A binder at this site has to satisfy several kinds of chemistry at once. The target, a peptidase M1 alanyl aminopeptidase C-terminal domain-containing protein from green plants, presents charged and greasy side chains on its helices, beside a loop whose exposed backbone offers hydrogen bonds. The structures and binding effects described here are all computed, and none has been measured.

Target sequence: MTLHMSIHRQTAVYSLIGGFCGSPVNFHAKDGSGYNFLGEIVLQLDKINPQVASRMVSAFSRWRRFDESRQKLAKAQLEKIISANGLSENVFEIASKSLAV

Starting antibody Fv: VH: DVQLQESGPSLVKPSQTLSLTCSVTGDSVRYNYWSWIRKFPGNRLEYMGYVYLSGSTYYNPSLKSRISITRDTSKNQYYLDLNSVTTEDTATYYCANGSMEYWGQGTLVTVSA VL: DIVLTQSPATLSVTPGNSVSLSCRASQSVGKRVHWYQQKSHESPRLLIKFASELLSGIPSRFSGSGSGTDFTLSINSVETEDFGMYFCQQDASDLVTFGGGTKLEIK

Predicted starting complex, target first:
């Protein structure tokens, strides 16, 4: 999914992302595709609305409570997010705190 | 571990297109940023750009529209095309992952008549 | 563009002594400065990320500090394997930039 969007589409996307993160089948997909999808959304959204992007990245904040295989996949997404060029302070703060022990 | 390896010609004539391939193992080009960087004689490093999820790209403005970075997820490769090269494009070219923790070995490309 | 200015350009040191390398940014980059080592005929090796976070496998004699515009890489008790080029890099902007490098050489 690519976020080349107007403000109206941003509101619709926020609602869809909220539903996605609340769906264990989708967000916690065994192959890590749910985590990859959210990570992509966070990075695209960070260019548009960093406050909302930081809220979305918080879905990873309890990654240490996921099962062991999903912990590795979710951690990898946090590491990719924190490494992004021009990452907002909002997303950086949440992602780095999530990675901290 | 992630491994990257550049391949392509070592000599390109002025006005031609420089084309390089980066082969990736240990990670998927589908899910991250994938970068090209070059090092000129005299040790100056220049970030060239990246390809990102869904094929979206970012390019260094200094390269204007001469640069194209693409990928082939089925081969787990991504590519650099640099059009209309001059001798000033002589450099060692590196591919690297998004965090730039993992780099290829680099390939020297000389632009000479 | 965010310009990174590294000093000194060359630093001659006797093994066992300690050194500090400077990187200054033309505008604030927060903590988004990273340090690389590059030896002759090798690719860059990431040593330190986010100003002070030492990568796994990098000797503890390497450390980094700074935020905003002023950053330092320190090498405590330089070893012969440490000689080479050192680059700082920022990614606070969409355009990544590198410093001009400091050559660490044997005195």

Numbering runs sequentially along each chain. Antibody residues are marked heavy-chain or light-chain, and unmarked residues belong to the target. Each mutant is built on and compared with the baseline, the best design so far.

## Mutant 1: heavy-chain aromatics

Heavy-chain p.Tyr33Trp/p.Tyr50Phe/p.Tyr52Trp with light-chain p.Ser93Gly makes the modelled interaction much weaker. In the baseline, heavy-chain Tyr33 (CDR-H1) and Tyr52 (CDR-H2) rest against Leu43, heavy-chain Tyr50 grazes Asn85, and light-chain Ser93 (CDR-L3) makes a backbone hydrogen bond with Gly86. The mutant cannot be placed reliably. Neighbouring indoles may crowd each other, or glycine may loosen the loop.

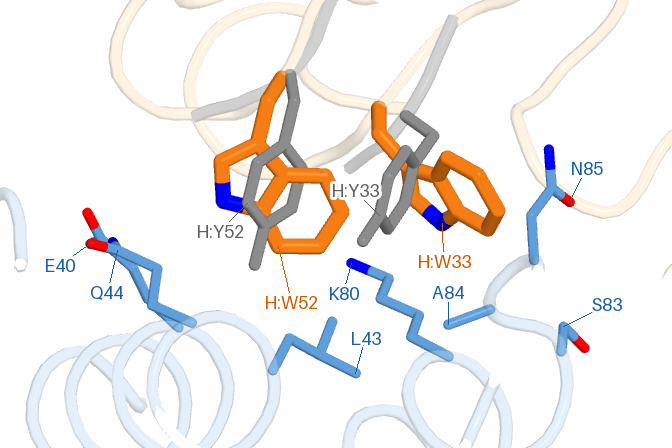
Heavy-chain p.Tyr33Trp/p.Tyr52Trp is overlaid on the baseline pose near Leu43 and Ala84, with old side chains gray, new ones orange and target residues blue. The close-ups each come from a single predicted structure, whose polar contacts are dashed; the text follows the consensus of the predictions, so the two can differ.

## Mutant 2: both flanks

The modelled interaction weakens sharply with heavy-chain p.Asp27Leu/p.Tyr31Val and light-chain p.Phe50Asn/p.Asp94Gly. The CDR-H1 pair had brushed Lys80 and leaned on Asn36, respectively. Light-chain Phe50 (CDR-L2) had covered Ile82 and Phe92, while light-chain Asp94 (CDR-L3) formed a salt bridge with Lys47. No dependable pose emerges, plausibly because hydrophobic cover and a charge pair go together.

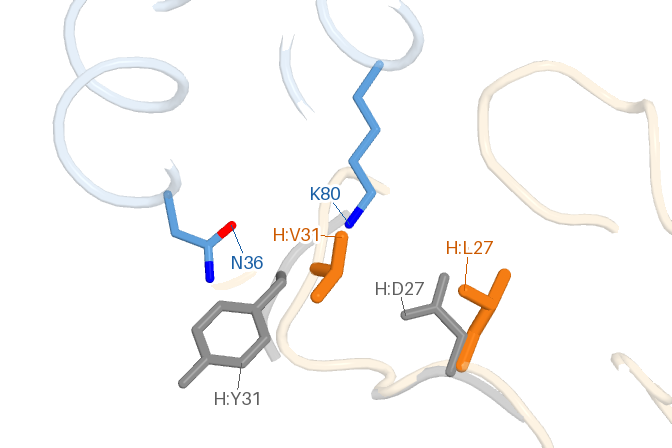
Heavy-chain p.Asp27Leu/p.Tyr31Val is overlaid on the baseline pose beside Asn36 and Lys80.

## Mutant 3: CDR-H1 and CDR-L3

Combining heavy-chain p.Tyr33Gly with light-chain p.Asp94Thr gives a weaker modelled interaction. Glycine removes the ring that lay against Leu43 and Ala84 and adds flexibility, while threonine has no charge to offer Lys47. The pose is uncertain, and either change could be responsible.

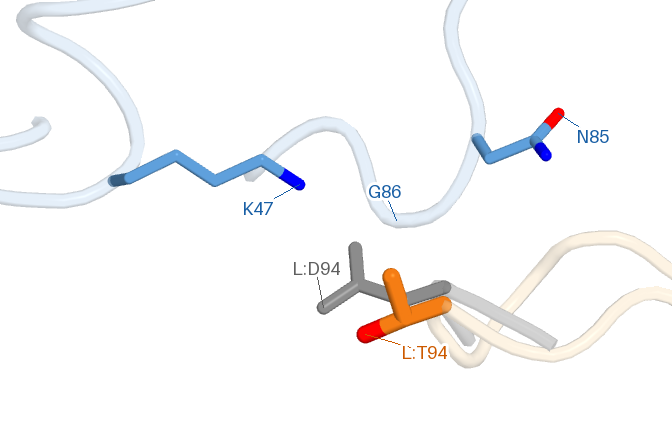
Light-chain p.Asp94Thr is superimposed on the baseline pose near Lys47, Asn85 and Gly86.

## Mutant 4: light-chain charge

With light-chain p.Phe50Arg/p.Asp94Ser, the modelled interaction becomes far weaker. Arginine puts a charge where a ring met the hydrophobic Ile82 and Phe92, and serine gives up the salt bridge to Lys47. Both seem poor chemical matches, though there is no trustworthy pose to inspect.

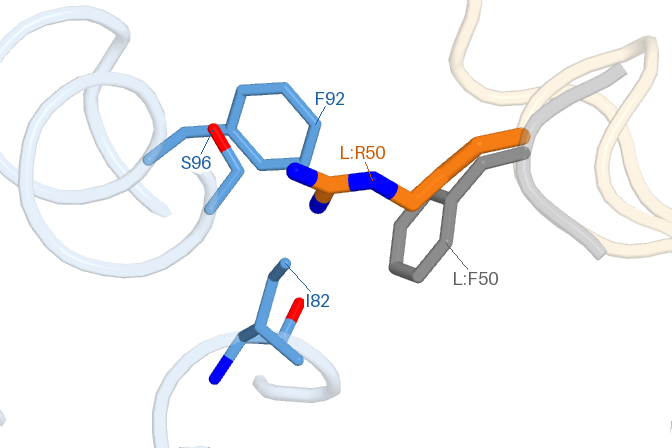
Light-chain p.Phe50Arg is overlaid on the baseline pose beside Ile82 and Phe92.

## Mutant 5: rings across the interface

Heavy-chain p.Tyr31Asp/p.Gly98His plus light-chain p.Phe50Trp/p.Ser93His leaves the modelled interaction about the same. The tryptophan still covers Ile82 and Phe92, suggesting that either aromatic ring will serve. Heavy-chain His98 (CDR-H3) now lies against Lys80, and heavy-chain Tyr33 gains a hydrogen bond to the Ser83 backbone. Against that, heavy-chain Asp31 only skims Asn36, and light-chain His93 loses the backbone bond to Gly86. Gains and losses may cancel.

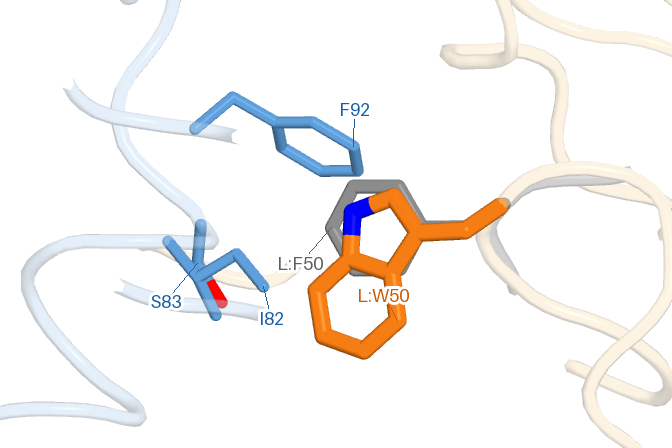
Light-chain p.Phe50Trp is shown with Ile82, Ser83 and Phe92.

## Mutant 6: redistributing charges

A much weaker modelled interaction follows heavy-chain p.Leu53Lys/p.Ser54Asp/p.Ser99Asp with light-chain p.Arg32Asn, and no pose is convincing. Heavy-chain Leu53 (CDR-H2) had rested on Glu40, while the serines only brushed Thr2 and Ser83. Light-chain Arg32 (CDR-L1) had donated hydrogen bonds to the Ile82 and Ala84 backbone, which asparagine is probably too short to reach. The new charges may also be costly to bury.

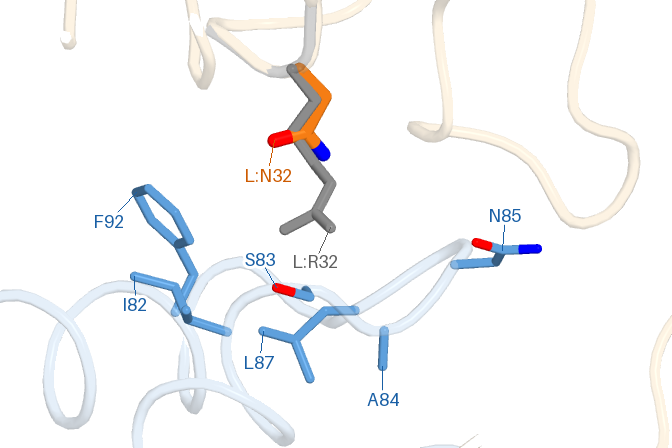
Light-chain p.Arg32Asn is superimposed on the baseline pose near Ile82, Ala84 and Leu87.

## Mutant 7: neighbours in CDR-H1

Heavy-chain p.Tyr31Trp/p.Asn32His has little effect on the modelled interaction. Tryptophan keeps the contact with Asn36 and extends to Ser33, and histidine lies against Lys80 as asparagine did. Extra ring surface against this polar edge apparently adds little.

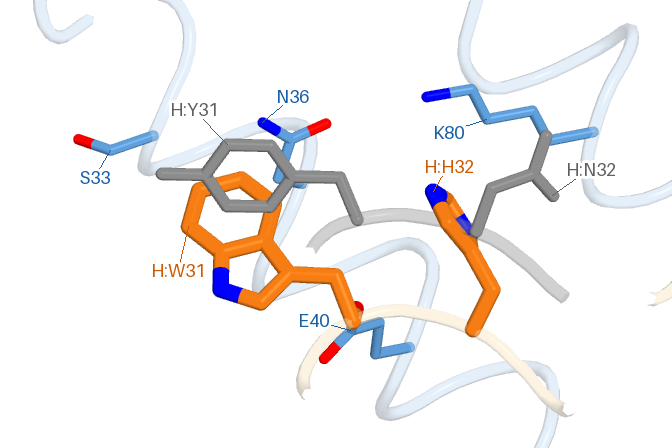
Heavy-chain p.Tyr31Trp/p.Asn32His is shown with Ser33, Asn36 and Lys80.

## Mutant 8: exchanging side-chain sizes

Heavy-chain p.Tyr31Asn with light-chain p.Ala92Tyr makes the modelled interaction much stronger, and this becomes the baseline. Heavy-chain Asn31 trades packing on Asn36 for a backbone hydrogen bond with Lys80. Light-chain Tyr92 (CDR-L3) lightly touches Leu87 and Glu89 as well as Gly86, which alanine already grazed. The unchanged heavy-chain Tyr33 gains hydrogen bonds to the Ser83 and Ala84 backbone. The antibody may be seated better against the loop, but neither substitution can be credited alone.

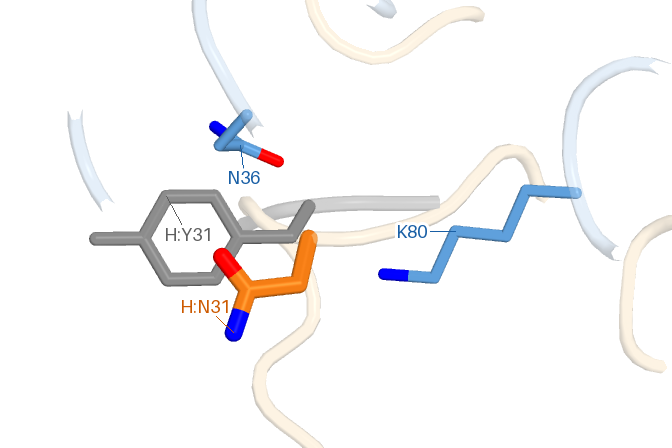
Heavy-chain p.Tyr31Asn is shown with Asn36 and Lys80.

## Mutant 9: larger side chains

The modelled interaction holds roughly steady with heavy-chain p.Asn31Glu/p.Tyr33Trp/p.Ser56Gln and light-chain p.Asp94Tyr. Heavy-chain Glu31 keeps the backbone bond with Lys80, and heavy-chain position 56 (CDR-H2) stays clear of the target. Heavy-chain Trp33 swaps hydrogen bonds for packing along Ser83 to Asn85. Light-chain Tyr94 lies against Lys47 and Asn85, so packing can apparently stand in for the salt bridge. Heavy-chain Tyr47 loses a hydrogen bond to Asn85, and heavy-chain Leu53 comes off Glu40.

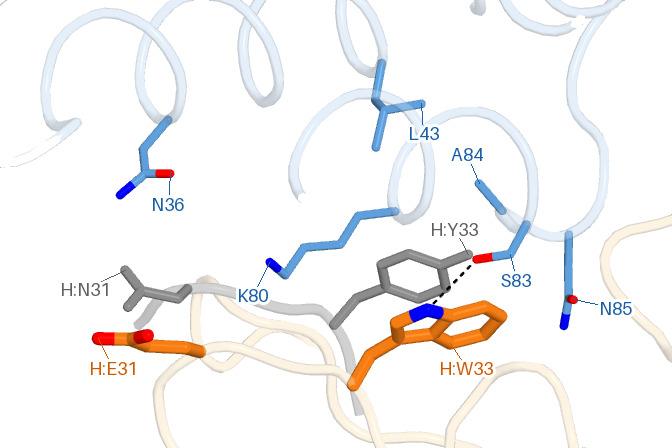
Heavy-chain p.Asn31Glu/p.Tyr33Trp is shown with Lys80, Ser83, Ala84 and Asn85.

## Mutant 10: neutral replacements

Heavy-chain p.Ser54Thr/p.Ser56Val with light-chain p.Arg32Asn/p.Asp94Gln greatly weakens the modelled interaction, leaving no reliable pose. The serines had little or no target contact. Suspicion therefore falls on the light chain, which gives up both the arginine that reached the Ile82 and Ala84 backbone and the acid paired with Lys47.

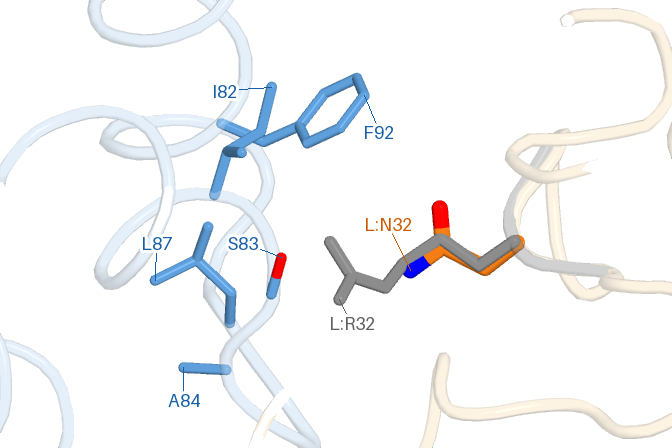
Light-chain p.Arg32Asn is overlaid on the baseline pose beside Ile82, Ser83 and Ala84.

## Mutant 11: removing hydroxyls

With heavy-chain p.Tyr33Phe/p.Ser99Leu, the modelled interaction is far weaker and the pose unresolved. Phenylalanine lacks the hydroxyl that could bond to the Ser83 and Ala84 backbone, but tryptophan did without those bonds in mutant 9. Crowding is another possibility, since leucine replaces a small CDR-H3 residue already grazing Ser83.

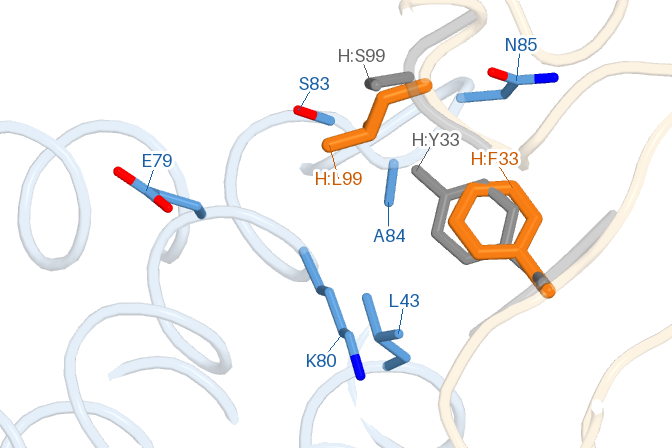
Heavy-chain p.Tyr33Phe/p.Ser99Leu is superimposed on the baseline pose near Lys80, Ser83 and Ala84.

## Mutant 12: CDR-H2 and CDR-H3

Heavy-chain p.Tyr52Leu/p.Gly98Asp weakens the modelled interaction considerably. The tyrosine had lain against Leu43 and Lys47, and the glycine close to Ser83 and Asn85. Aspartate may force an unpaired charge against that loop, but without a credible pose this cannot be separated from loss of the ring.

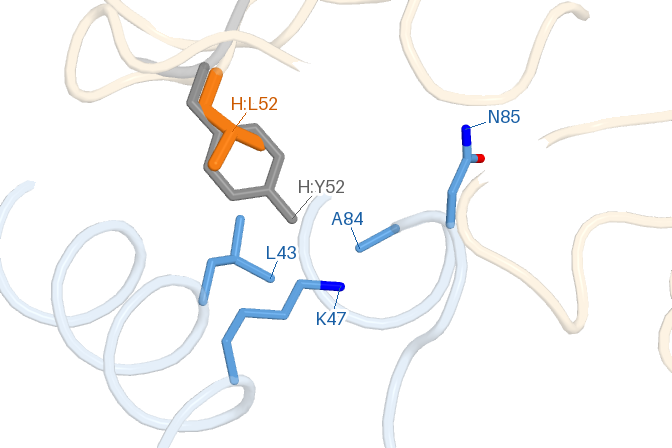
Heavy-chain p.Tyr52Leu is shown with Leu43, Lys47, Ala84 and Asn85.

## Mutant 13: CDR-L1 and CDR-L3

Light-chain p.Lys31Ile/p.Asp91Asn/p.Asp94Glu yields a much stronger modelled interaction and is carried forward. Light-chain Ile31 (CDR-L1) settles against Phe92, where lysine made no lasting contact. Light-chain Asn91 (CDR-L3) keeps the backbone bond with Gly86 and adds hydrogen bonds to Asn85 and the Ser83 backbone, as an amide can donate where a carboxylate cannot. Light-chain Glu94 retains the Lys47 salt bridge, though not the former backbone bond to Asn85.

Nearby, light-chain Arg32 leaves Ile82 and Ala84 for the Leu87 backbone and a salt bridge with Glu89, and light-chain Val96 meets Asn85. The gain belongs to the combination.

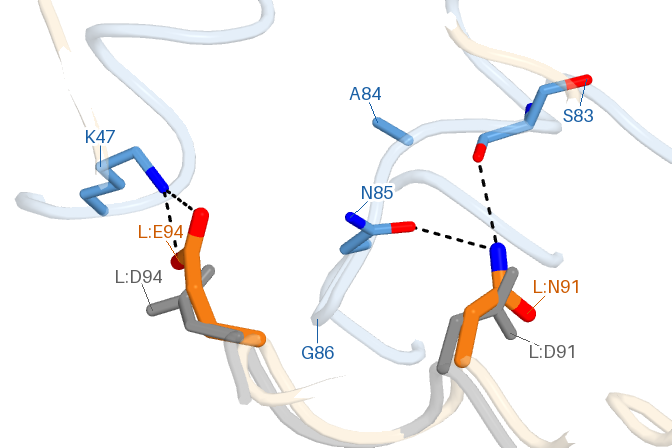
Light-chain p.Asp91Asn/p.Asp94Glu is shown with Lys47, Ser83, Asn85 and Gly86.

## Mutant 14: alanines

The modelled interaction is essentially unchanged by heavy-chain p.Leu53Ala/p.Ser99Ala. The first alanine only skims Glu40, and the second grazes Ser83 as serine did. Heavy-chain Tyr33 gains packing on Lys80 while heavy-chain Asn31 loses its bond there. Leucine's bulk against the acid seems dispensable.

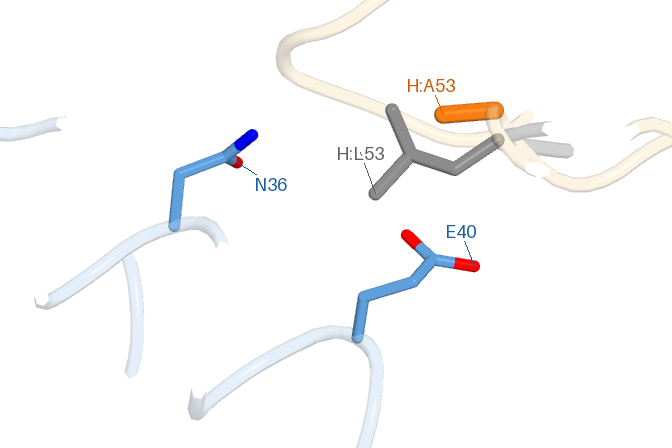
Heavy-chain p.Leu53Ala is shown with Asn36 and Glu40.

## Mutant 15: heavy-chain positions 52 and 100

Heavy-chain p.Tyr52Ser/p.Met100Leu leaves the modelled interaction about where it was. Serine abandons the contact with Leu43, and neither residue at the CDR-H3 position engages the target steadily. The ring is apparently unnecessary in this baseline, which hints that the aspartate was the trouble in mutant 12, although the backgrounds differ.

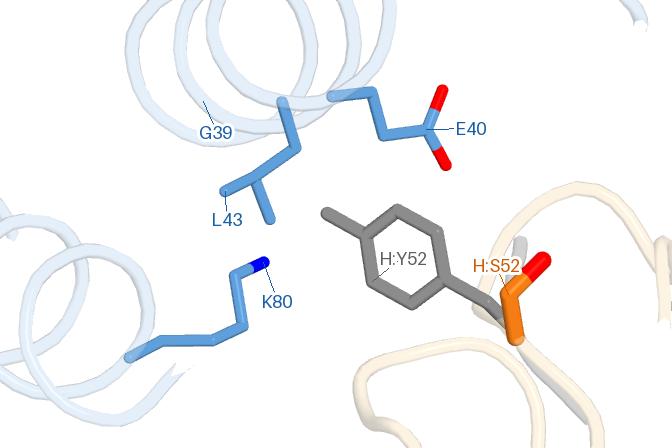
Heavy-chain p.Tyr52Ser is shown with Glu40, Leu43 and Lys80.

## Mutant 16: trimming the heavy chain

The modelled interaction gets stronger with heavy-chain p.Tyr33Ala/p.Tyr50Ser/p.Leu53Ala and light-chain p.Val33Leu, making this the baseline. Heavy-chain Ala33 gives up the bonds to Ser83 and Ala84, heavy-chain Ser50 only brushes Asn85, and heavy-chain Ala53 rests on Glu40. Light-chain position 33 (CDR-L1) remains out of contact.

Heavy-chain Tyr47 loses its bond to Asn85, and heavy-chain Tyr52 leaves Leu43. In exchange, heavy-chain Asn32 hydrogen-bonds to Lys80, and heavy-chain Ser54 meets Gln44 and makes a backbone hydrogen bond with Thr2. Less bulk may let the heavy chain settle differently, though the contacts alone do not explain the net gain.

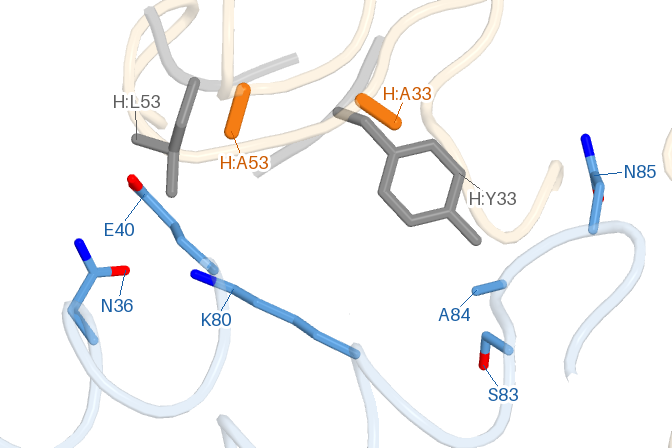
Heavy-chain p.Tyr33Ala/p.Leu53Ala is shown with Glu40, Lys80, Ser83 and Ala84.

## What the predictions favor

Mutant 16 is the best design overall, combining its substitutions with those of mutants 8 and 13. Its modelled interaction is much stronger than the starting antibody's, and its interface is predicted with confidence.

Final sequence: VH: DVQLQESGPSLVKPSQTLSLTCSVTGDSVRNNAWSWIRKFPGNRLEYMGSVYASGSTYYNPSLKSRISITRDTSKNQYYLDLNSVTTEDTATYYCANGSMEYWGQGTLVTVSA VL: DIVLTQSPATLSVTPGNSVSLSCRASQSVGIRLHWYQQKSHESPRLLIKFASELLSGIPSRFSGSGSGTDFTLSINSVETEDFGMYFCQQNYSELVTFGGGTKLEIK

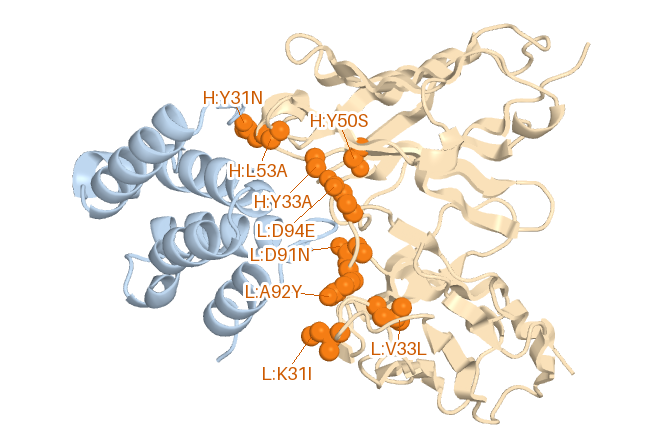
The final complex is shown with the target pale blue, the antibody pale orange and side chains that differ from the start as orange spheres.

The predictions favor a light chain that grips the Ser83 to Glu89 stretch with polar groups. Light-chain Asn91 bonds to Ser83, Asn85 and Gly86, and light-chain Ser93 adds a backbone bond to Gly86. Light-chain Arg32 reaches Leu87 and Glu89, and light-chain Tyr92 also hydrogen-bonds to Glu89. The Ile82 and Phe92 patch suits an aromatic at light-chain 50, with isoleucine at light-chain 31 alongside. Lys47 suits an acid at light-chain 94, though tyrosine is tolerated.

On the heavy chain, they favor small side chains at 33, 50 and 53 as a group, asparagine at 32 for Lys80, and the original arginine at 30, which forms a salt bridge with Glu40 in the final model.

The changes to avoid, each seen only in combinations with weaker predicted binding, are shortening light-chain Arg32, making light-chain 50 polar or charged, putting glycine or a neutral, non-aromatic polar residue at light-chain 94, and introducing aspartate at heavy-chain 98 or 99 or leucine at heavy-chain 99.